# Antibody variants against a Fido domain-containing protein from Halobacteria

Target, the Fido domain-containing protein: MSDELPTAKEILATHELVEEHWDLKYRGTRVAAPRLKFKRLLRRVSESEPVYPRAAALLREIATEHYFEDGNKRTAWLTMRDYLDRHGEKPADTGETAVQVMKRIRRFDTEELAIWLVTGDLDHDKLEP

Starting antibody Fv: VH: QVQLQESGPGLVKPSETLSLTCTVSGFSDSNNLLHWVRQAPGKGLEWLGVISGGGSTYYNTPFTSRLTISVDTSKNQFSLKLSSVTAADTAVYYCARTDNNILLHWGQGTLVTVSS VL: EIVLTQSPDFQSVTPKEKVTITCRASQSVGKILHWYQQKPDQSPKLLIKHASTLQSGIPSRFSGSGSGTDFTLTINSLEAEDAATYYCQQKLYQPYTFGQGTKLEIK

Folding the sequences together gives this model.
Amino acid sequence: MSDELPTAKEILATHELVEEHWDLKYRGTRVAAPRLKFKRLLRRVSESEPVYPRAAALLREIATEHYFEDGNKRTAWLTMRDYLDRHGEKPADTGETAVQVMKRIRRFDTEELAIWLVTGDLDHDKLEP
Amino acid sequence: QVQLQESGPGLVKPSETLSLTCTVSGFSDSNNLLHWVRQAPGKGLEWLGVISGGGSTYYNTPFTSRLTISVDTSKNQFSLKLSSVTAADTAVYYCARTDNNILLHWGQGTLVTVSS
Amino acid sequence: EIVLTQSPDFQSVTPKEKVTITCRASQSVGKILHWYQQKPDQSPKLLIKHASTLQSGIPSRFSGSGSGTDFTLTINSLEAEDAATYYCQQKLYQPYTFGQGTKLEIK
């Protein structure tokens, strides 16, 4: 199916894989009604159009809302990568710079992140401590 | 030095299925993002769809019910099937591969004519 | 779907003149706009990527500019071999779309 967002259940399942793969110390969700919270998150994400603007919204929202005790950024990354893969795409930057962007993700808006996912281009001043 | 070559029948009858193969050589990594683009005679370029190396696909809206793009990774071969063709599907069909999200490598194109 | 509208559709130009082709997007595509050249009976060839970056091996008489919705391809001092059809393409939003094309002929 074209233009498919993940479901709340799929995001939760992706996080379980993150917890197991990295043997996270702090597990589970930190919010009540996590399926409802992710359903609402996905509604906000759907306001962005596919493919890269929507991928960027997915990445930013999951990483910044902190519905999980730990692993929010890794879950956000994997969810975004799966979304792009479903559309035959991939992020341009997957190395050390991507790690630094994720650490400072609140400094970038969705439009900046969409451009970064396509090209690897970003404002490197925003990566400074 | 990526090289792409389209192949398939040049003539297809109306209502039948158009079937093409794109063979890719010379690439250096495992991520085989391949696009199909067509061009009706005297007309512009029309994006049809994309397939990832893992087999995930996305099709342009008018084609979602008729188009199938697939990959055989063991042969580096990509296939396009377009069902229920009409004269409107007469075009040169290109396969093209991205480099950093840009359609950089294009095949030579193959003309498919839909005619009785 | 993002509609890309090129202007002009057709232009007949004398060698060594400056040629300007525009591409207008129905909504912002940032800098994710590429230009292709297609000569008769050939596949498209990438000229300009990300609005303004010249692809390796493309003559410096080609340049691109713009961001958002309005983009320009410029050919300084047109050469005879530049007779071709030129397409803009956006690749930020799926489905990916091309402009309708601008055909240049040399007089």

The structures and the effect of every mutation were predicted by computation, not measured.

## HC asparagine 101 to tryptophan

Changing heavy chain (HC) asparagine 101 to tryptophan, with each chain numbered sequentially, made predicted binding far weaker than in the starting design. The asparagine had rested against target Val118, whereas the mutant could not be placed with confidence. The large indole ring may not have fitted there.

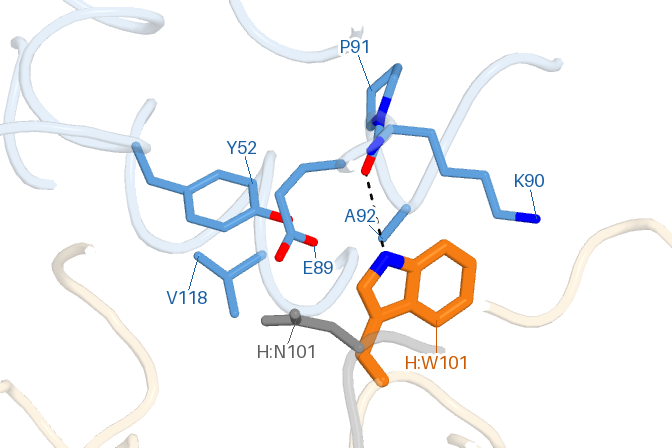
HC asparagine 101 (gray) to tryptophan (orange), with target residues including Lys90 and Val118 in blue. These views use one predicted model apiece and draw its polar contacts as dashes; some don't hold up in repeat predictions, and the text doesn't count them.

## HC valine 50 to leucine

The HC valine 50 to leucine mutant came out far behind the starting design in the prediction. Valine had lain against target Gly88, and no reliable arrangement emerged for leucine. Because glycine lets a partner approach the backbone closely, even one extra carbon may have been too much.

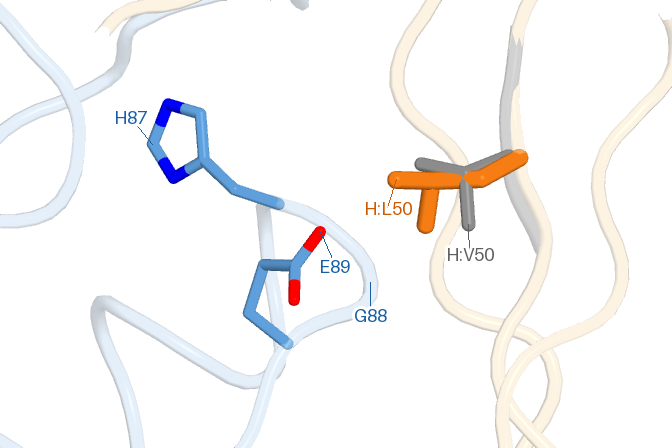
HC valine 50 to leucine, laid onto the earlier pose, beside target His87, Gly88 and Glu89.

## HC serine 52 to histidine

Predicted affinity was lower after the mutation of HC serine 52 to histidine. Serine had formed a hydrogen bond with target Asp85. The placement of histidine was uncertain, but its ring plausibly could not reproduce the geometry of a short hydroxyl group.

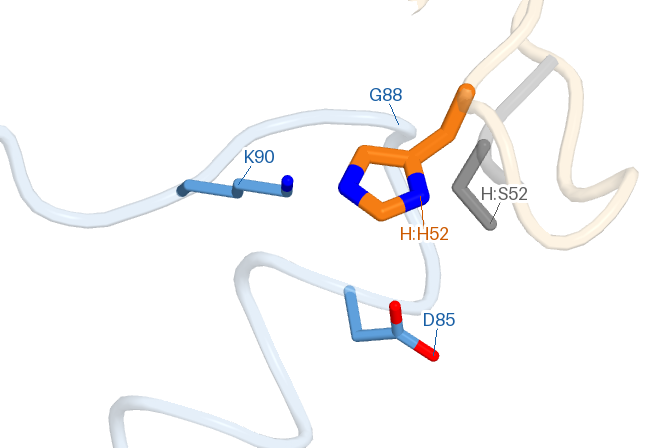
HC serine 52 to histidine, with target Asp85, Gly88 and Lys90.

## HC serine 56 to phenylalanine

Mutating HC serine 56 to phenylalanine greatly reduced predicted binding. Serine had touched target Asp85 and Arg86, hydrogen bonding to both the side chain and the backbone of Asp85. Phenylalanine, which could not be positioned reliably, has no hydroxyl for such bonds and was probably too bulky.

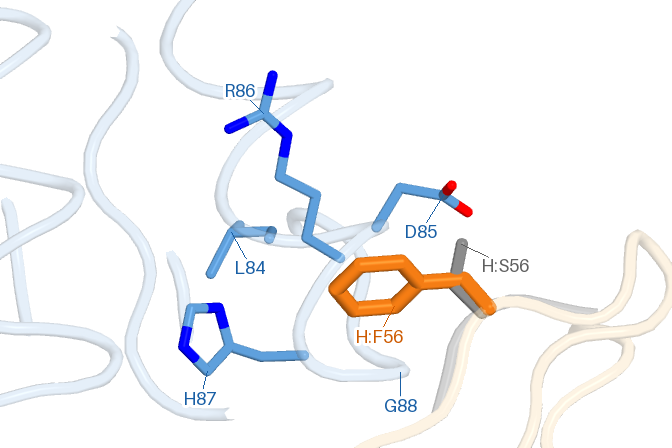
HC serine 56 to phenylalanine, superimposed on the earlier pose, near target Asp85 and Arg86.

## LC tyrosine 96 to arginine

With light chain (LC) tyrosine 96 changed to arginine, the antibody was much less likely to bind, by the model. Tyrosine had contacted target Val51 and Glu89 and hydrogen bonded to the latter. Arginine gave no dependable structure, suggesting that a charge complementary to the glutamate could not replace the ring and hydroxyl.

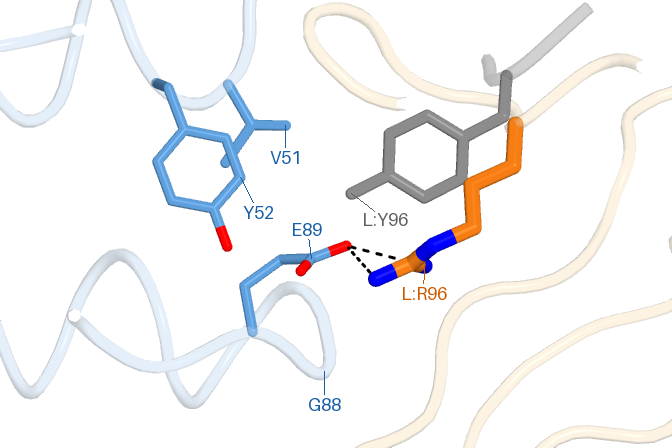
LC tyrosine 96 to arginine, with target Val51, Tyr52 and Glu89.

## LC lysine 91 to tyrosine

The mutation of LC lysine 91 to tyrosine improved predicted binding, and this mutant replaced the starting design as the best design so far. A salt bridge to target Glu89 gave way to a hydrogen bond, while the ring settled against target Tyr52 and Glu89. Aromatic packing apparently outweighed the lost charge pair.

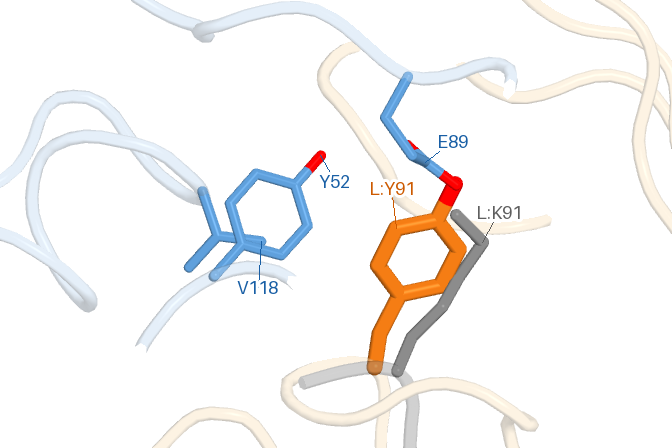
LC lysine 91 to tyrosine, with target Tyr52, Glu89 and Val118.

## LC isoleucine 32 to tryptophan

Changing LC isoleucine 32 to tryptophan left predicted affinity far lower than in the best design so far. Isoleucine had met a hydrophobic patch formed by target Ile115 and Val118 on a helix. The mutant's contacts were uncertain, although tryptophan may simply have exceeded the available space.

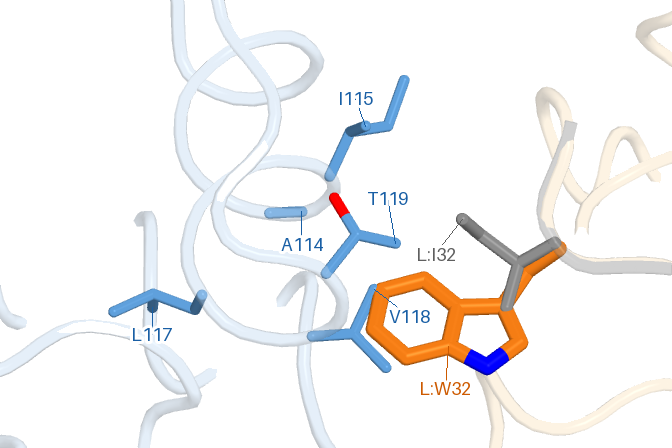
LC isoleucine 32 to tryptophan, laid onto the earlier pose, near target Ile115 and Val118.

## HC asparagine 31 to serine

Predicted binding was essentially unchanged by HC asparagine 31 to serine, which was not kept. Asparagine had leaned on target Lys90 and hydrogen bonded to it through its own backbone, whereas serine only grazed it. HC Leu33 also lost contact with target Gly88, and LC Ile32 with target Ile115, so these interactions seemed dispensable here.

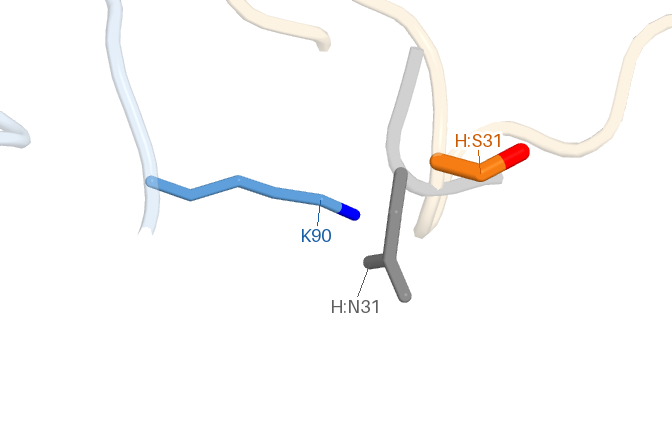
HC asparagine 31 to serine, beside target Lys90.

## HC leucine 33 to arginine

The HC leucine 33 to arginine mutant came out far ahead in the prediction and, with LC Tyr91 retained, became the best design so far. Leucine had touched target Gly88 and Glu89. Arginine formed a salt bridge with Glu89 and lay against target Lys90. Pairing with the acid probably more than repaid the cost of approaching the positively charged lysine.

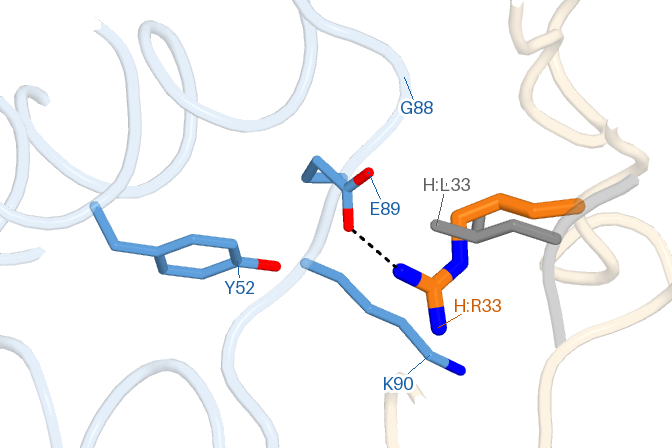
HC leucine 33 to arginine, with target Gly88, Glu89 and Lys90.

## LC glutamine 94 to lysine

Predicted binding became much weaker on changing LC glutamine 94 to lysine. Both residues touched target Val51 and hydrogen bonded to the backbones of target Pro50 and His87. Lysine turned a hydrogen bond with target Glu89 into a salt bridge, but lost the packing against His87.

Elsewhere, LC Ile32 gained contact with target Thr119, but LC Lys31 lost its salt bridge to target Asp121, LC Leu92 its backbone bond to target Tyr52, and HC Ser56 its packing against target Asp85. The new charge pair may have come at the cost of the wider fit.

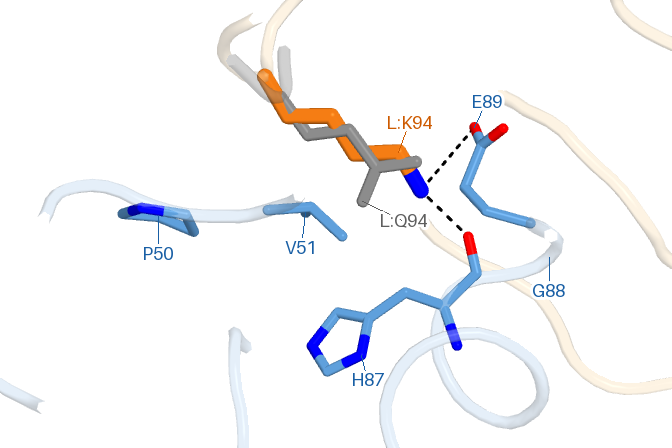
LC glutamine 94 to lysine, with target Pro50, Val51, His87 and Glu89.

## HC asparagine 31 to serine alongside HC Arg33

Repeated with HC Arg33 present, HC asparagine 31 to serine again left predicted binding about the same and was not carried forward. Both side chains only brushed target Lys90, consistent with a peripheral role.

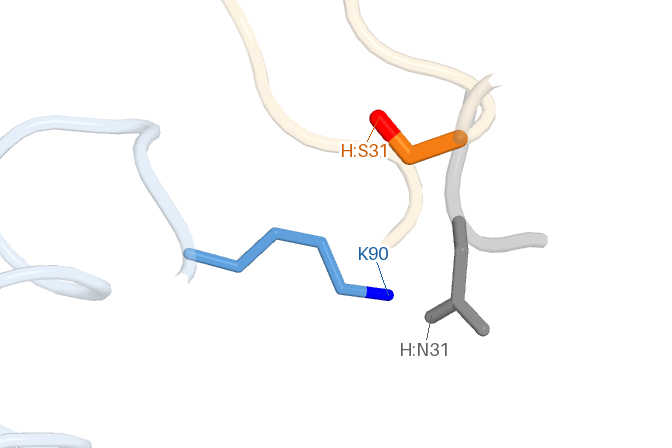
HC asparagine 31 to serine near target Lys90, with the earlier binder laid onto the new pose.

## LC glutamine 94 to tyrosine

Mutating LC glutamine 94 to tyrosine sharply lowered predicted affinity. The backbone bond to target Pro50 survived, but the ring rested on that proline, and the contacts with target Val51, His87 and Glu89 disappeared. LC Leu92 again lost its bond to target Tyr52. Gains elsewhere, including a hydrogen bond from HC Asn101 to that tyrosine, apparently could not replace the fit of the slender, neutral glutamine.

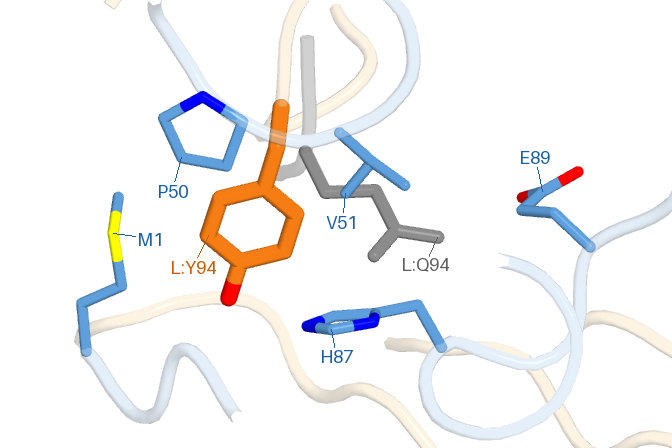
LC glutamine 94 to tyrosine, with target Pro50, Val51, His87 and Glu89.

## LC leucine 92 to tryptophan

The LC leucine 92 to tryptophan mutant came out about level in the prediction, so leucine stayed. Tryptophan kept contact with target Pro53 and spread over target Tyr52, Ala114, Ile115 and Val118, but lost the backbone hydrogen bond to Tyr52. The gain and loss may have cancelled.

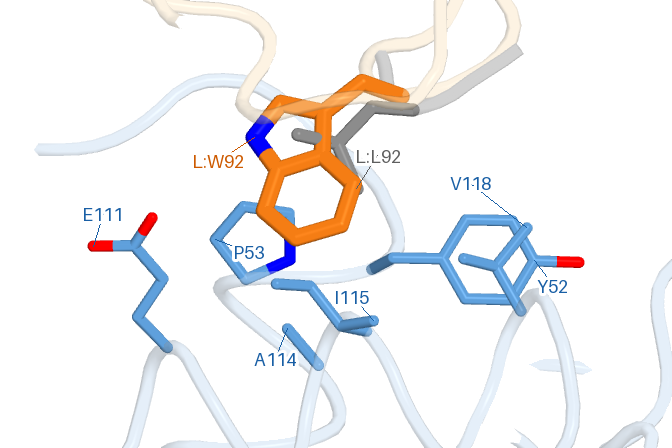
LC leucine 92 to tryptophan, with target Tyr52, Pro53, Ile115 and Val118.

## LC tyrosine 91 to leucine

Changing LC tyrosine 91 to leucine made the antibody far less likely to bind, by the model. Tyrosine had contacted target Tyr52, Glu89 and Val118 and hydrogen bonded to the glutamate. Leucine could not be placed confidently, and hydrophobicity alone seemed a poor substitute for the flat ring.

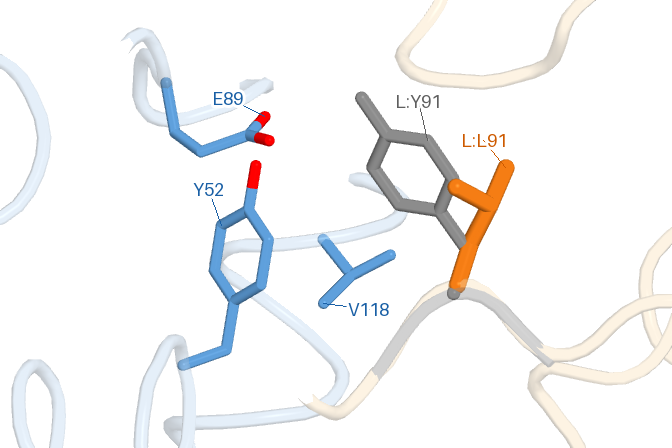
LC tyrosine 91 to leucine, with target Tyr52, Glu89 and Val118.

## HC asparagine 101 to aspartate

Predicted affinity was higher with HC asparagine 101 changed to aspartate, and this mutant became the best design so far. Aspartate stayed against target Val118 but lost the hydrogen bonds to the backbones of target Lys90 and Val118. HC Ser56, LC Gln94 and LC Tyr96 also lost interactions, so the contacts did not explain the gain.

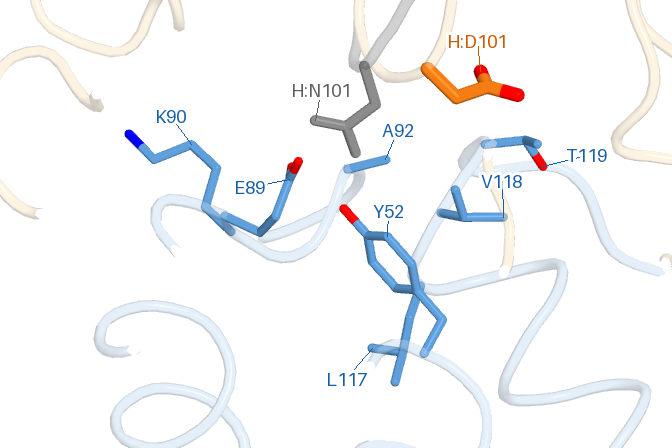
HC asparagine 101 to aspartate, with target Lys90, Ala92 and Val118.

## LC tyrosine 91 to tryptophan

The mutation of LC tyrosine 91 to tryptophan left predicted binding roughly unchanged, and tyrosine was retained. Tryptophan only skimmed target Tyr52, Glu89 and Val118, without tyrosine's hydrogen bond to Glu89, while HC Arg33 gained a bond to the backbone of target Gly88. Taken with lysine and leucine, this suggested that an aromatic ring mattered more than the hydroxyl.

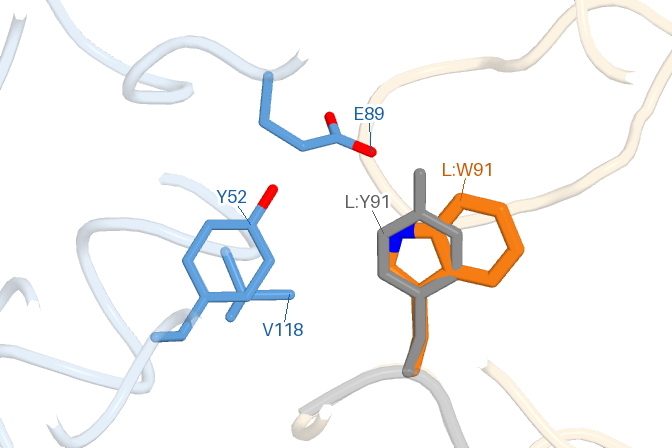
LC tyrosine 91 to tryptophan, with target Tyr52, Glu89 and Val118.

## LC tyrosine 93 to asparagine

The LC tyrosine 93 to asparagine mutant fell behind the best design so far in the prediction. Tyrosine had covered target Glu49, Pro50 and Pro53, whereas asparagine reached only Glu49. Aromatic rings pack well against prolines, and losing those contacts probably caused the decline.

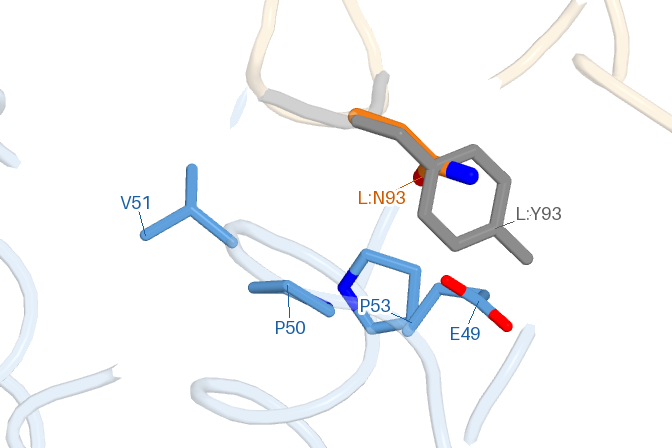
LC tyrosine 93 to asparagine, with target Glu49, Pro50 and Pro53.

## The design with HC Arg33, HC Asp101 and LC Tyr91

The best design overall combined LC lysine 91 to tyrosine, HC leucine 33 to arginine and HC asparagine 101 to aspartate. Its interface was modelled with confidence, and its predicted binding was far stronger than that of the starting design.

Final sequence: VH: QVQLQESGPGLVKPSETLSLTCTVSGFSDSNNRLHWVRQAPGKGLEWLGVISGGGSTYYNTPFTSRLTISVDTSKNQFSLKLSSVTAADTAVYYCARTDNDILLHWGQGTLVTVSS VL: EIVLTQSPDFQSVTPKEKVTITCRASQSVGKILHWYQQKPDQSPKLLIKHASTLQSGIPSRFSGSGSGTDFTLTINSLEAEDAATYYCQQYLYQPYTFGQGTKLEIK

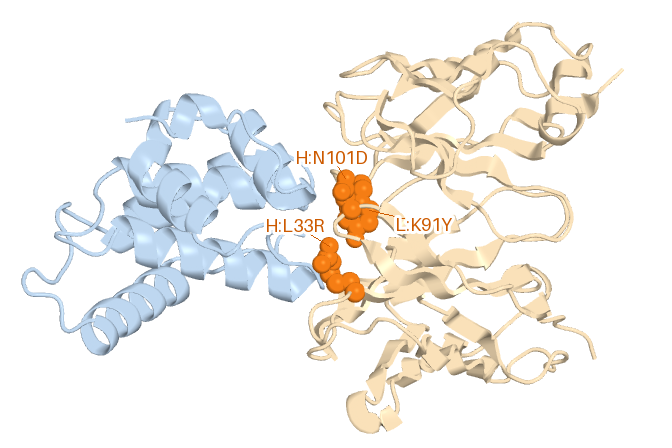
The final complex, with the target pale blue, the binder pale orange and the side chains that differ from the start as orange spheres.

The predictions favored a binder that surrounded target Glu89 with complementary partners: arginine at HC 33 for a salt bridge, an aromatic ring at LC 91 and a hydrogen-bonding tyrosine at LC 96. Along target Glu49 to Pro53, they favored tyrosine at LC 93 and neutral glutamine at LC 94. Beside target Val118, they preferred the modest size of isoleucine at LC 32 and aspartate at HC 101, and near target Asp85 and Gly88, small residues: valine at HC 50 and serine at HC 52 and 56.

HC 31 and LC 92 tolerated the substitutions tried. The predictions argued against extra bulk at HC 50, 52, 56 and 101 or LC 32 and 94, and against positive charge at LC 91, 94 or 96. Of the positions tested around target Glu89, they rewarded a basic side chain only at HC 33.